The binder covered a mostly helical face of the HTH-type transcriptional regulator SarZ, where a broad stretch of hydrophobic side chains is bordered by charged and polar ones. The binder itself was a 79-residue miniprotein with four helices.

Target sequence: MNKSTITINELLVQLFNDILQIEEKSLKEGIISDLSITEIHTIEAIGMYAEKSMSEVAQILKITVGTLTTAINKLIKKEYVERKRIEEDRRVVLVKLTKKGKLAYRIHEKFHHDMVNTAIDGLSEEEEEVLISSLDKINKFFKEKYELA

Starting binder sequence: ESDFERLLRRMQRSYFRYRFGGDDDFDEEGFEEYFSEDSEQGKKFKFLASIVYEAVLNNPGKLSLKFIIALLSIMIRLL

This is the structural model for those sequences.
């Protein structure tokens, strides 16, 4: 086993975990402190501009619809989420983010944008090349996945 | 198992706990299903992790800690 490769792996895992922990701490100590970690992940699973069934959201979250119902009811009471019933089929209940829910989504997303913006200030020539190459690869991946030729 | 694949599994476990974890023990069955080789989430995660890993591996001593954090943050936002 290559010792430098082991060191890189430990660094990347440690930094990755630290970023996830900072996100959790920022949520609990910050602007949307009335939301639990589970609730913000439910907001993310619903999505910014989507209307999803309870089954779809539960599948994304890997929980039962019964378990999801508790989180959704809390989010509705806090006015982050609303229900929409389809007139054609009363059995189908969709959930979507309210304006407040979309704001919570954006506040959580902004944490990562601010972290990135701070980090890319004053890039070296090598770092700029790595960033451009990485973004090109990522853009190509998403274009292929979504057929955005 | 390659060094990248060991890294990938560790990151996947941390992310799964972060995304879906609670007070319960780690859900091994859910983890394996979510990150199965054929899942869209597994393919996306592996691709993004490979971008970060290869950037760091191929540029020793050239990338600041802040920059590596930025790449990981971009990865996490795209997941």
């Amino acid at each position: 086993m290559n010792k430098s490769t082991i060191t890189i792996n430990e660094l990347l895992v440690q930094l990755f975990n630290d970023i996830l922990q900072i996100e959790e701490k920022s949520l609990k100590e910050g602007i949307i402190s009335d939301l639990s970690i589970t609730e913000i992940h439910t907001i993310e699973a619903i999505g910014m501009y989507a209307e999803k069934s309870m089954s779809e959201v539960a599948q994304i979250l890997k929980i039962t619809v019964g378990t999801l119902t508790t989180a959704i009811n809390k989010l509705i009471k806090k006015e982050y989420v609303e229900r929409k019933r389809i007139e054609e089929d009363r059995r189908v209940v969709l959930v979507k983010l309210t304006k407040k829910g979309k704001l919570a989504y954006r506040i959580h997303e902004k944490f990562h944008h601010d972290m990135v913006n701070t980090a890319i200030d004053g890039l070296s020539e090598e770092e700029e090349e790595v960033l451009i190459s990485s973004l090109d690869k990522i853009n190509k991946f998403f274009k292929e996945k979504y057929e955005l030729a | 198992e390659s060094d990248f694949e060991r890294l990938l599994r560790r990151m996947q476990r941390s992310y799964f706990r972060y995304r879906f974890g609670g007070d319960d023990d780690f859900d091994e069955e859910g983890f394996e299903e979510y990150f199965s080789e054929d899942s869209e989430q597994g393919k996306k995660f592996k691709f993004l992790a490979s971008i970060v890993y290869e950037a760091v591996l191929n540029n020793p001593g050239k990338l600041s800690l802040k920059f590596i954090i930025a790449l990981l943050s971009i990865m996490i936002r795209l997941l």

All structures and binding changes described here were predicted by computation, and none was confirmed by measurement. Each design was made from, and compared with, the best one so far, called the template. Replacements always refer to the binder.

Binding was evaluated for F47Y+L71P+L78V, which was predicted to hurt it badly. In helix 3, Tyr47 gained a hydrogen bond to the backbone of target Lys137 but gave up phenylalanine's contact with Ile138. In helix 4, Val78 moved from target Ile138 to Phe142, and Pro71 met Leu131. Proline within a helix breaks backbone hydrogen bonding and was a plausible culprit, though it was not tested alone. The starting binder remained the template.

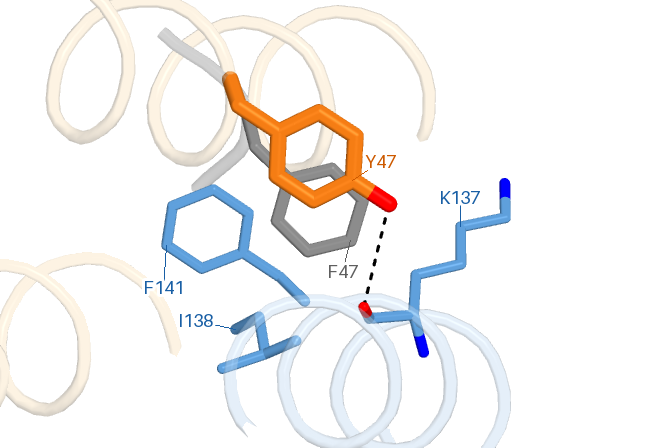
F47Y beside target Lys137, Ile138 and Phe141, with the old side chain in gray, the new one in orange and target residues in blue. Each close-up shows one of several predicted models, with close polar atoms joined by dashes; the text follows the consensus of the predictions, so the two can differ.

For Y18W, predicted binding was about unchanged. In helix 1, tryptophan kept tyrosine's contacts with target Leu20, Glu23 and His41 and reached Ile37. It traded a hydrogen bond to Glu23 for one to the Leu20 backbone, apparently an even exchange, and was not kept.

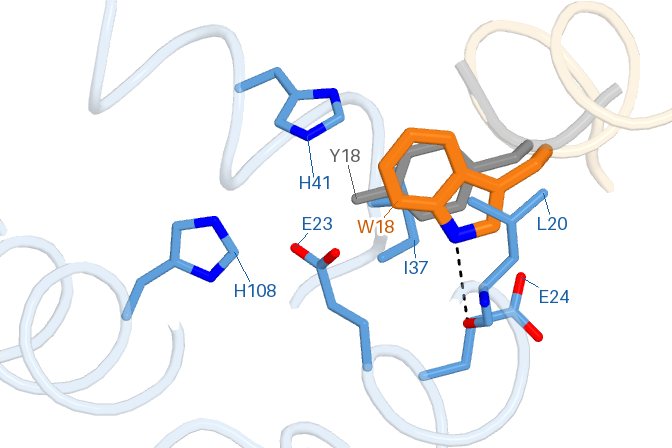
Y18W among target Leu20, Glu23, Glu24, Ile37 and His41.

When S73I was introduced, the modelled complex was tighter. The small, polar serine in helix 4 had only grazed the target, whereas isoleucine settled against its Ile19, Met115 and Val116. Filling this hydrophobic gap probably explained the gain, although a salt bridge also appeared between binder Glu40 and target Lys62. This design became the template.

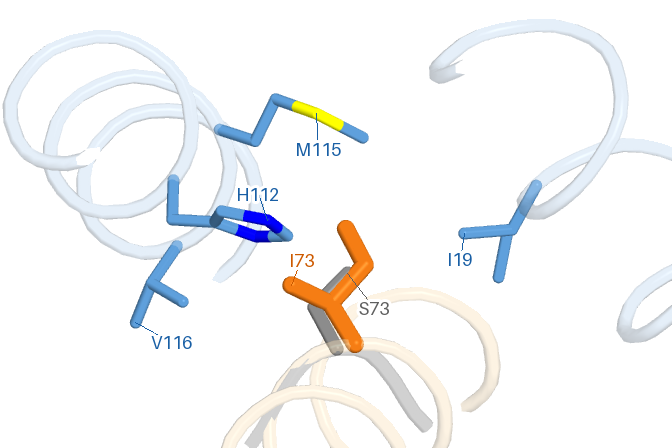
S73I with target Ile19, His112, Met115 and Val116.

With L72F+I74M, the binder was expected to bind less readily. Both helix 4 residues reached further: Phe72 added target Leu12 to Leu15, Phe16 and Ile19, and Met74 added Leu131 to Val116. However, binder Ser14 lost its packing against target Phe16, binder Ala70 left Ala119, and the Glu40 salt bridge disappeared. The new shapes may have unsettled an already close fit, and the pair was dropped.

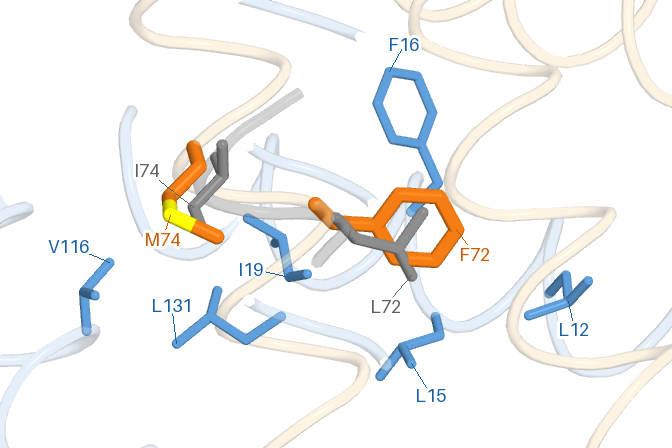
L72F+I74M against target Leu12, Leu15, Phe16, Ile19, Val116 and Leu131.

The predicted binding of F47R+K66R paralleled that of the template, which stayed in place. Arg47 retained target Phe141 but not Lys137 or Ile138. At the start of helix 4, Arg66 lost target Ala119 but preserved lysine's hydrogen bonds to the backbone of Thr118 and Asp121, suggesting that either basic side chain could serve there.

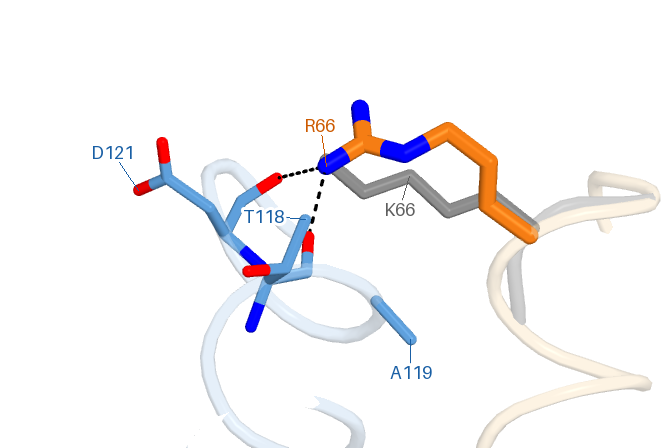
K66R near target Thr118, Ala119 and Asp121.

The K44R+L65P design was computed to bind about as strongly as the template and was not adopted. In helix 3, Arg44 lay against target Phe142 as lysine had, while approaching the like charges of Lys62 and Lys145. Pro65 gave up leucine's packing with target Leu11 and only brushed Leu15. It sat at the beginning of helix 4, where proline is generally easier to accommodate than in the middle.

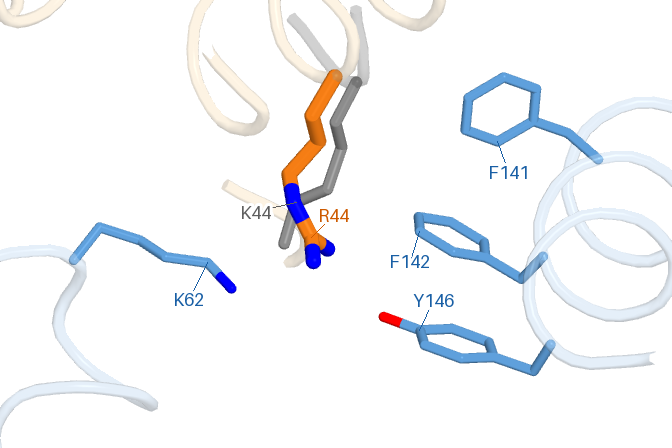
K44R with target Lys62, Phe141, Phe142 and Tyr146.

Binding was next evaluated for Y18H+K44R+L48A, which was predicted to help. Tyr18 had hydrogen-bonded to target Glu23 and His41; His18 bonded to Glu23 and Glu24 instead, still touching Leu20 and Ile37. Arg44 added target Tyr146 to Phe142. Ala48, in helix 3, withdrew from close contact with target Ile138, while binder Ile74 gained Leu131 and Leu135. A better polar match or a slight resettling of the helices could have been responsible. All three replacements entered the template.

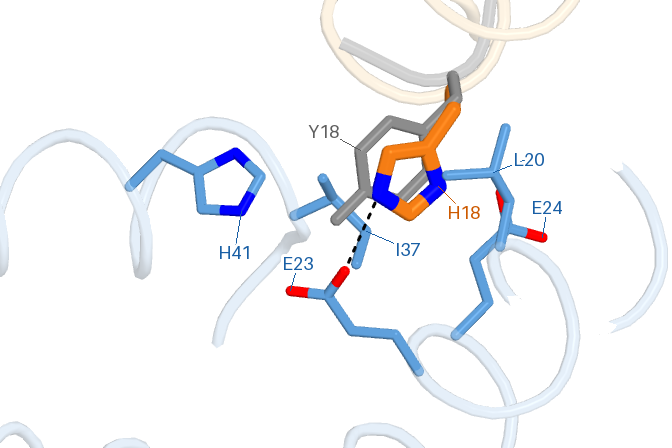
Y18H among target Leu20, Glu23, Glu24, Ile37 and His41.

For L7M+H18Y+R44K, predicted binding weakened. Met7 in helix 1 added target Val13 to Asn9 and Leu12, and Lys44 touched the same aromatic residues as arginine. Tyr18 kept the hydrogen bond to target Glu23 but lost Glu24. This fitted a preference for histidine without isolating it, and the template was retained.

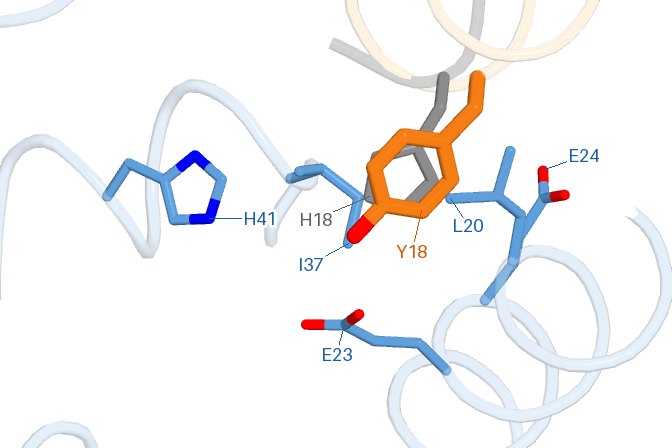
H18Y with target Leu20, Glu23, Glu24, Ile37 and His41.

When E40N+A55V was introduced, the complex was predicted to be tighter. In helix 3, Glu40 had formed a salt bridge with target Lys62 and touched Tyr146, whereas Asn40 rested against Leu148. Val55, like alanine before it, hardly reached target Val130 and Ser134. The contacts did not readily explain the gain. Both replacements were carried into the template.

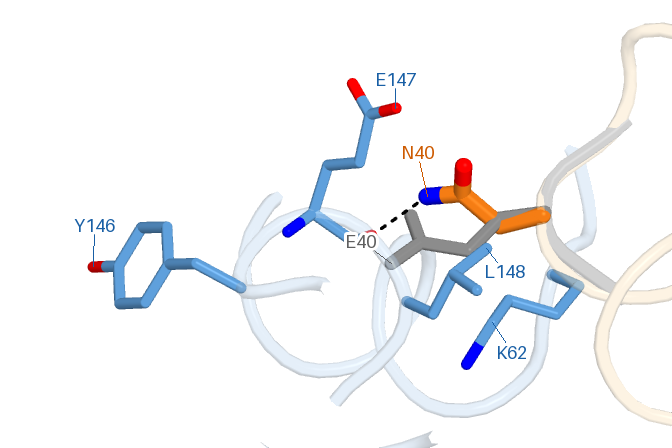
E40N near target Lys62, Tyr146, Glu147 and Leu148.

With R19E+F47E+L72Q, the binder was expected to engage the target less readily. Glu19 in helix 1 kept a backbone hydrogen bond to target Thr38 and added a bond to His41, while Glu47 lost Ile138. Gln72 hydrogen-bonded to the backbone of target Leu12 and Phe16 but surrendered leucine's packing with Leu15 and Ile19. The new bonds probably did not repay the cost of putting polar groups on a hydrophobic surface. The design was set aside.

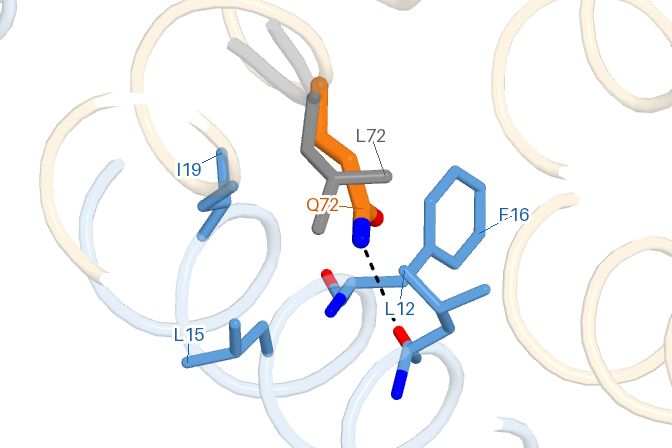
L72Q facing target Leu12, Leu15, Phe16 and Ile19.

The R44N+F45L variant underperformed the template in predicted binding and was also left behind. Asn44 still touched target Phe142 and avoided arginine's closeness to Lys62. Its helix 3 neighbor Leu45 made no lasting contact with the target, where phenylalanine had met Phe16. Losing that aromatic pairing was a plausible cause, though the two replacements were not separated.

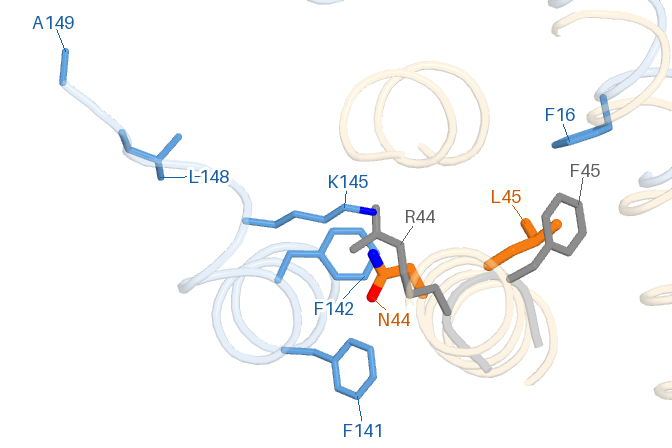
R44N+F45L with target Phe16, Phe141, Phe142, Lys145 and Leu148.

The F47L design was computed to bind more weakly, so Phe47 stayed. Leucine kept target Phe141 but exchanged Ile138 for Phe142, and binder Ala48 and Ile74 lost their contacts with Ile138 and Val116, respectively. Hydrophobicity alone was evidently insufficient. Nor was the loss of Ile138 a complete explanation, since arginine had also lost it in a design that held level.

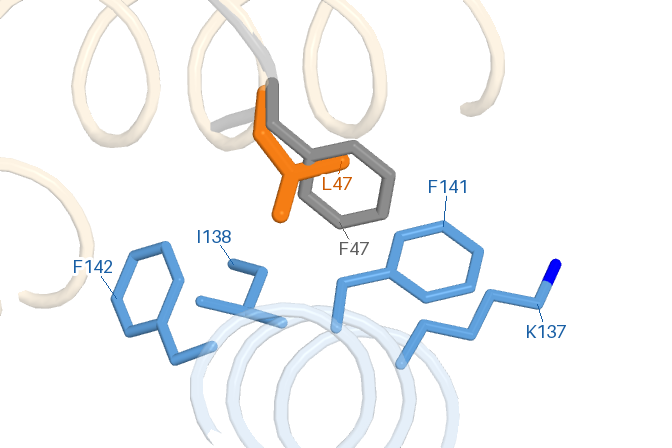
F47L beside target Lys137, Ile138, Phe141 and Phe142.

Binding was evaluated for H18L, which was predicted to hurt it and was not kept. Leucine still touched target Leu20, Glu24 and Ile37 but could not make histidine's hydrogen bonds to Glu23 and Glu24. Taken with the tolerated tryptophan, this suggested that the site suited a ring able to donate a hydrogen bond.

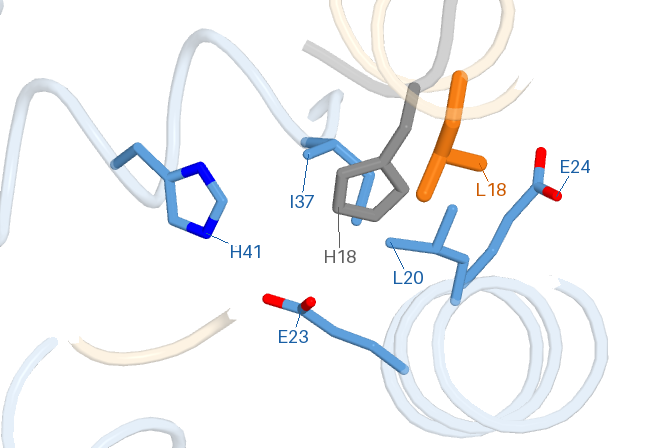
H18L among target Leu20, Glu23, Glu24, Ile37 and His41.

For S64Q, predicted binding fell below that of the template. In the loop before helix 4, Ser64 had held target Glu127 through both backbone and side chain. Glutamine kept a side-chain bond but lost the backbone one, and binder Lys66 lost its bond to the Thr118 backbone. The short serine probably positioned this end of the helix better, and it was retained.

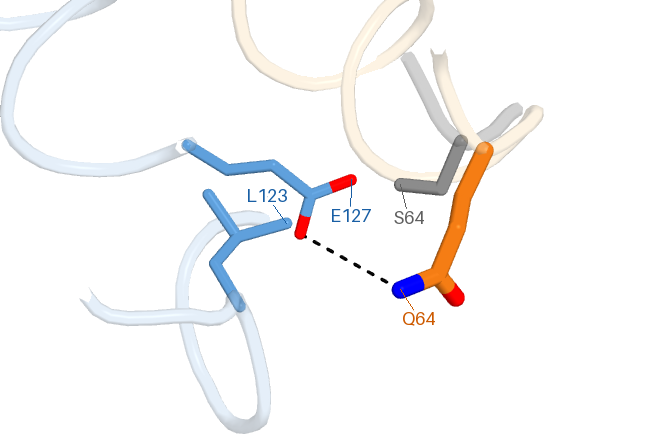
S64Q next to target Leu123 and Glu127.

When L7F+R44T+I51V was introduced, the modelled complex was much weaker. Phe7 exchanged target Asn9 for Val13, and nearby binder Met11 lost Leu12. Thr44 touched target Phe141 as well as Phe142, while the shorter Val51 in helix 3 kept Ser134 and Ile138 but lost Lys137. These modest shifts did not account for so large a drop, and the template was unchanged.

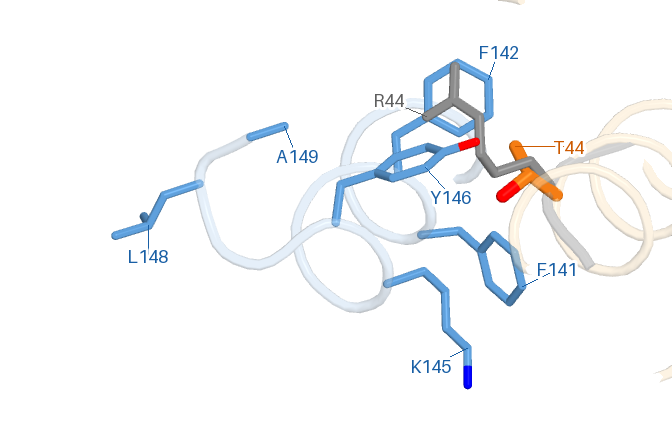
R44T with target Phe141, Phe142, Lys145, Tyr146 and Leu148.

With F67Y, the binder was expected to bind far less readily. Tyrosine in helix 4 touched the same target residues as phenylalanine: Leu123, Glu127, Val130 and Leu131. Its hydroxyl found no hydrogen bond with the target, binder Lys66 lost its bond to the Thr118 backbone, and binder Leu57 left Ile8. A polar group in this largely hydrophobic pocket may have been costly to bury or may have nudged the helix. The replacement was discarded.

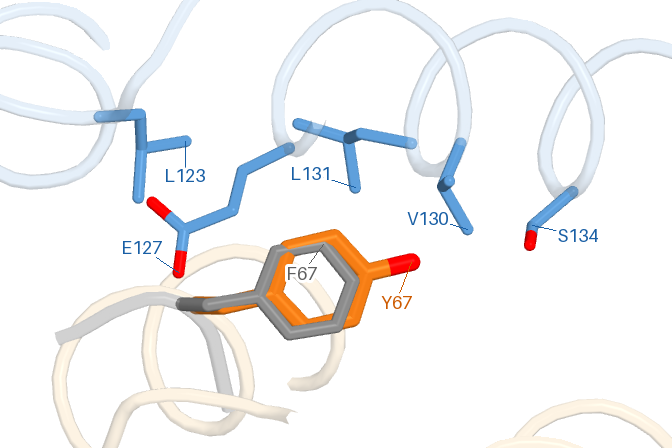
F67Y amid target Leu123, Glu127, Val130, Leu131 and Ser134.

The best design overall carried Y18H+E40N+K44R+L48A+A55V+S73I. It was predicted to bind far better than the starting binder, and its interface was modelled with confidence.

Final binder sequence: ESDFERLLRRMQRSYFRHRFGGDDDFDEEGFEEYFSEDSNQGKRFKFAASIVYEVVLNNPGKLSLKFIIALLIIMIRLL

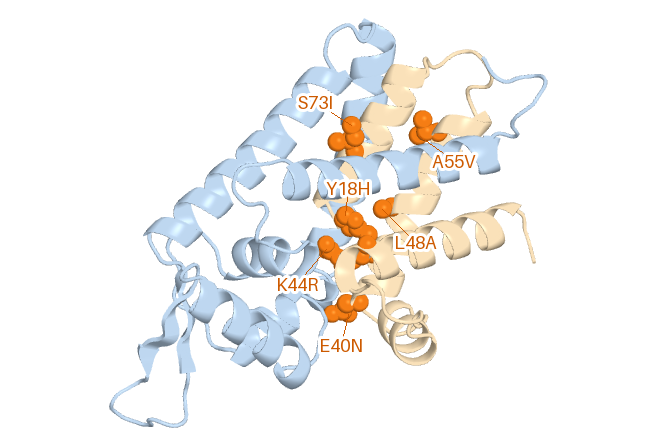
The whole final complex, with the target in pale blue, the binder in pale orange and side chains that differ from the start as orange spheres.

The predictions favored a closely fitted hydrophobic core carried by binder helix 4. Position 73 did better with isoleucine against target Ile19, Met115 and Val116, and position 67 with phenylalanine in the pocket lined by Leu123, Val130 and Leu131. In helix 3, position 47 preferred phenylalanine to leucine beside target Ile138 and Phe141. Binder Phe45 and Leu72, both against target Phe16, along with Ile51 and Ile74, also appeared worth keeping, although they were changed only in combinations.

Around that core, the predictions favored a hydrogen-bonding ring at binder position 18, with histidine pairing with target Glu23 and Glu24, and serine at 64 facing Glu127. Lysine or arginine at 66 could reach the backbone of target Thr118 and Asp121. Asn40, Arg44, Ala48 and Val55 arrived in improved designs, but their individual worth remained unknown.

The clearest replacements to avoid were tyrosine at 67, leucine at 18 or 47, and glutamine at 64. Proline in the middle of helix 4 and a bulkier or polar residue at 72 were suspect on less direct evidence. Extra contacts or hydrogen bonds did not reliably improve predicted binding, particularly when neighboring residues lost theirs.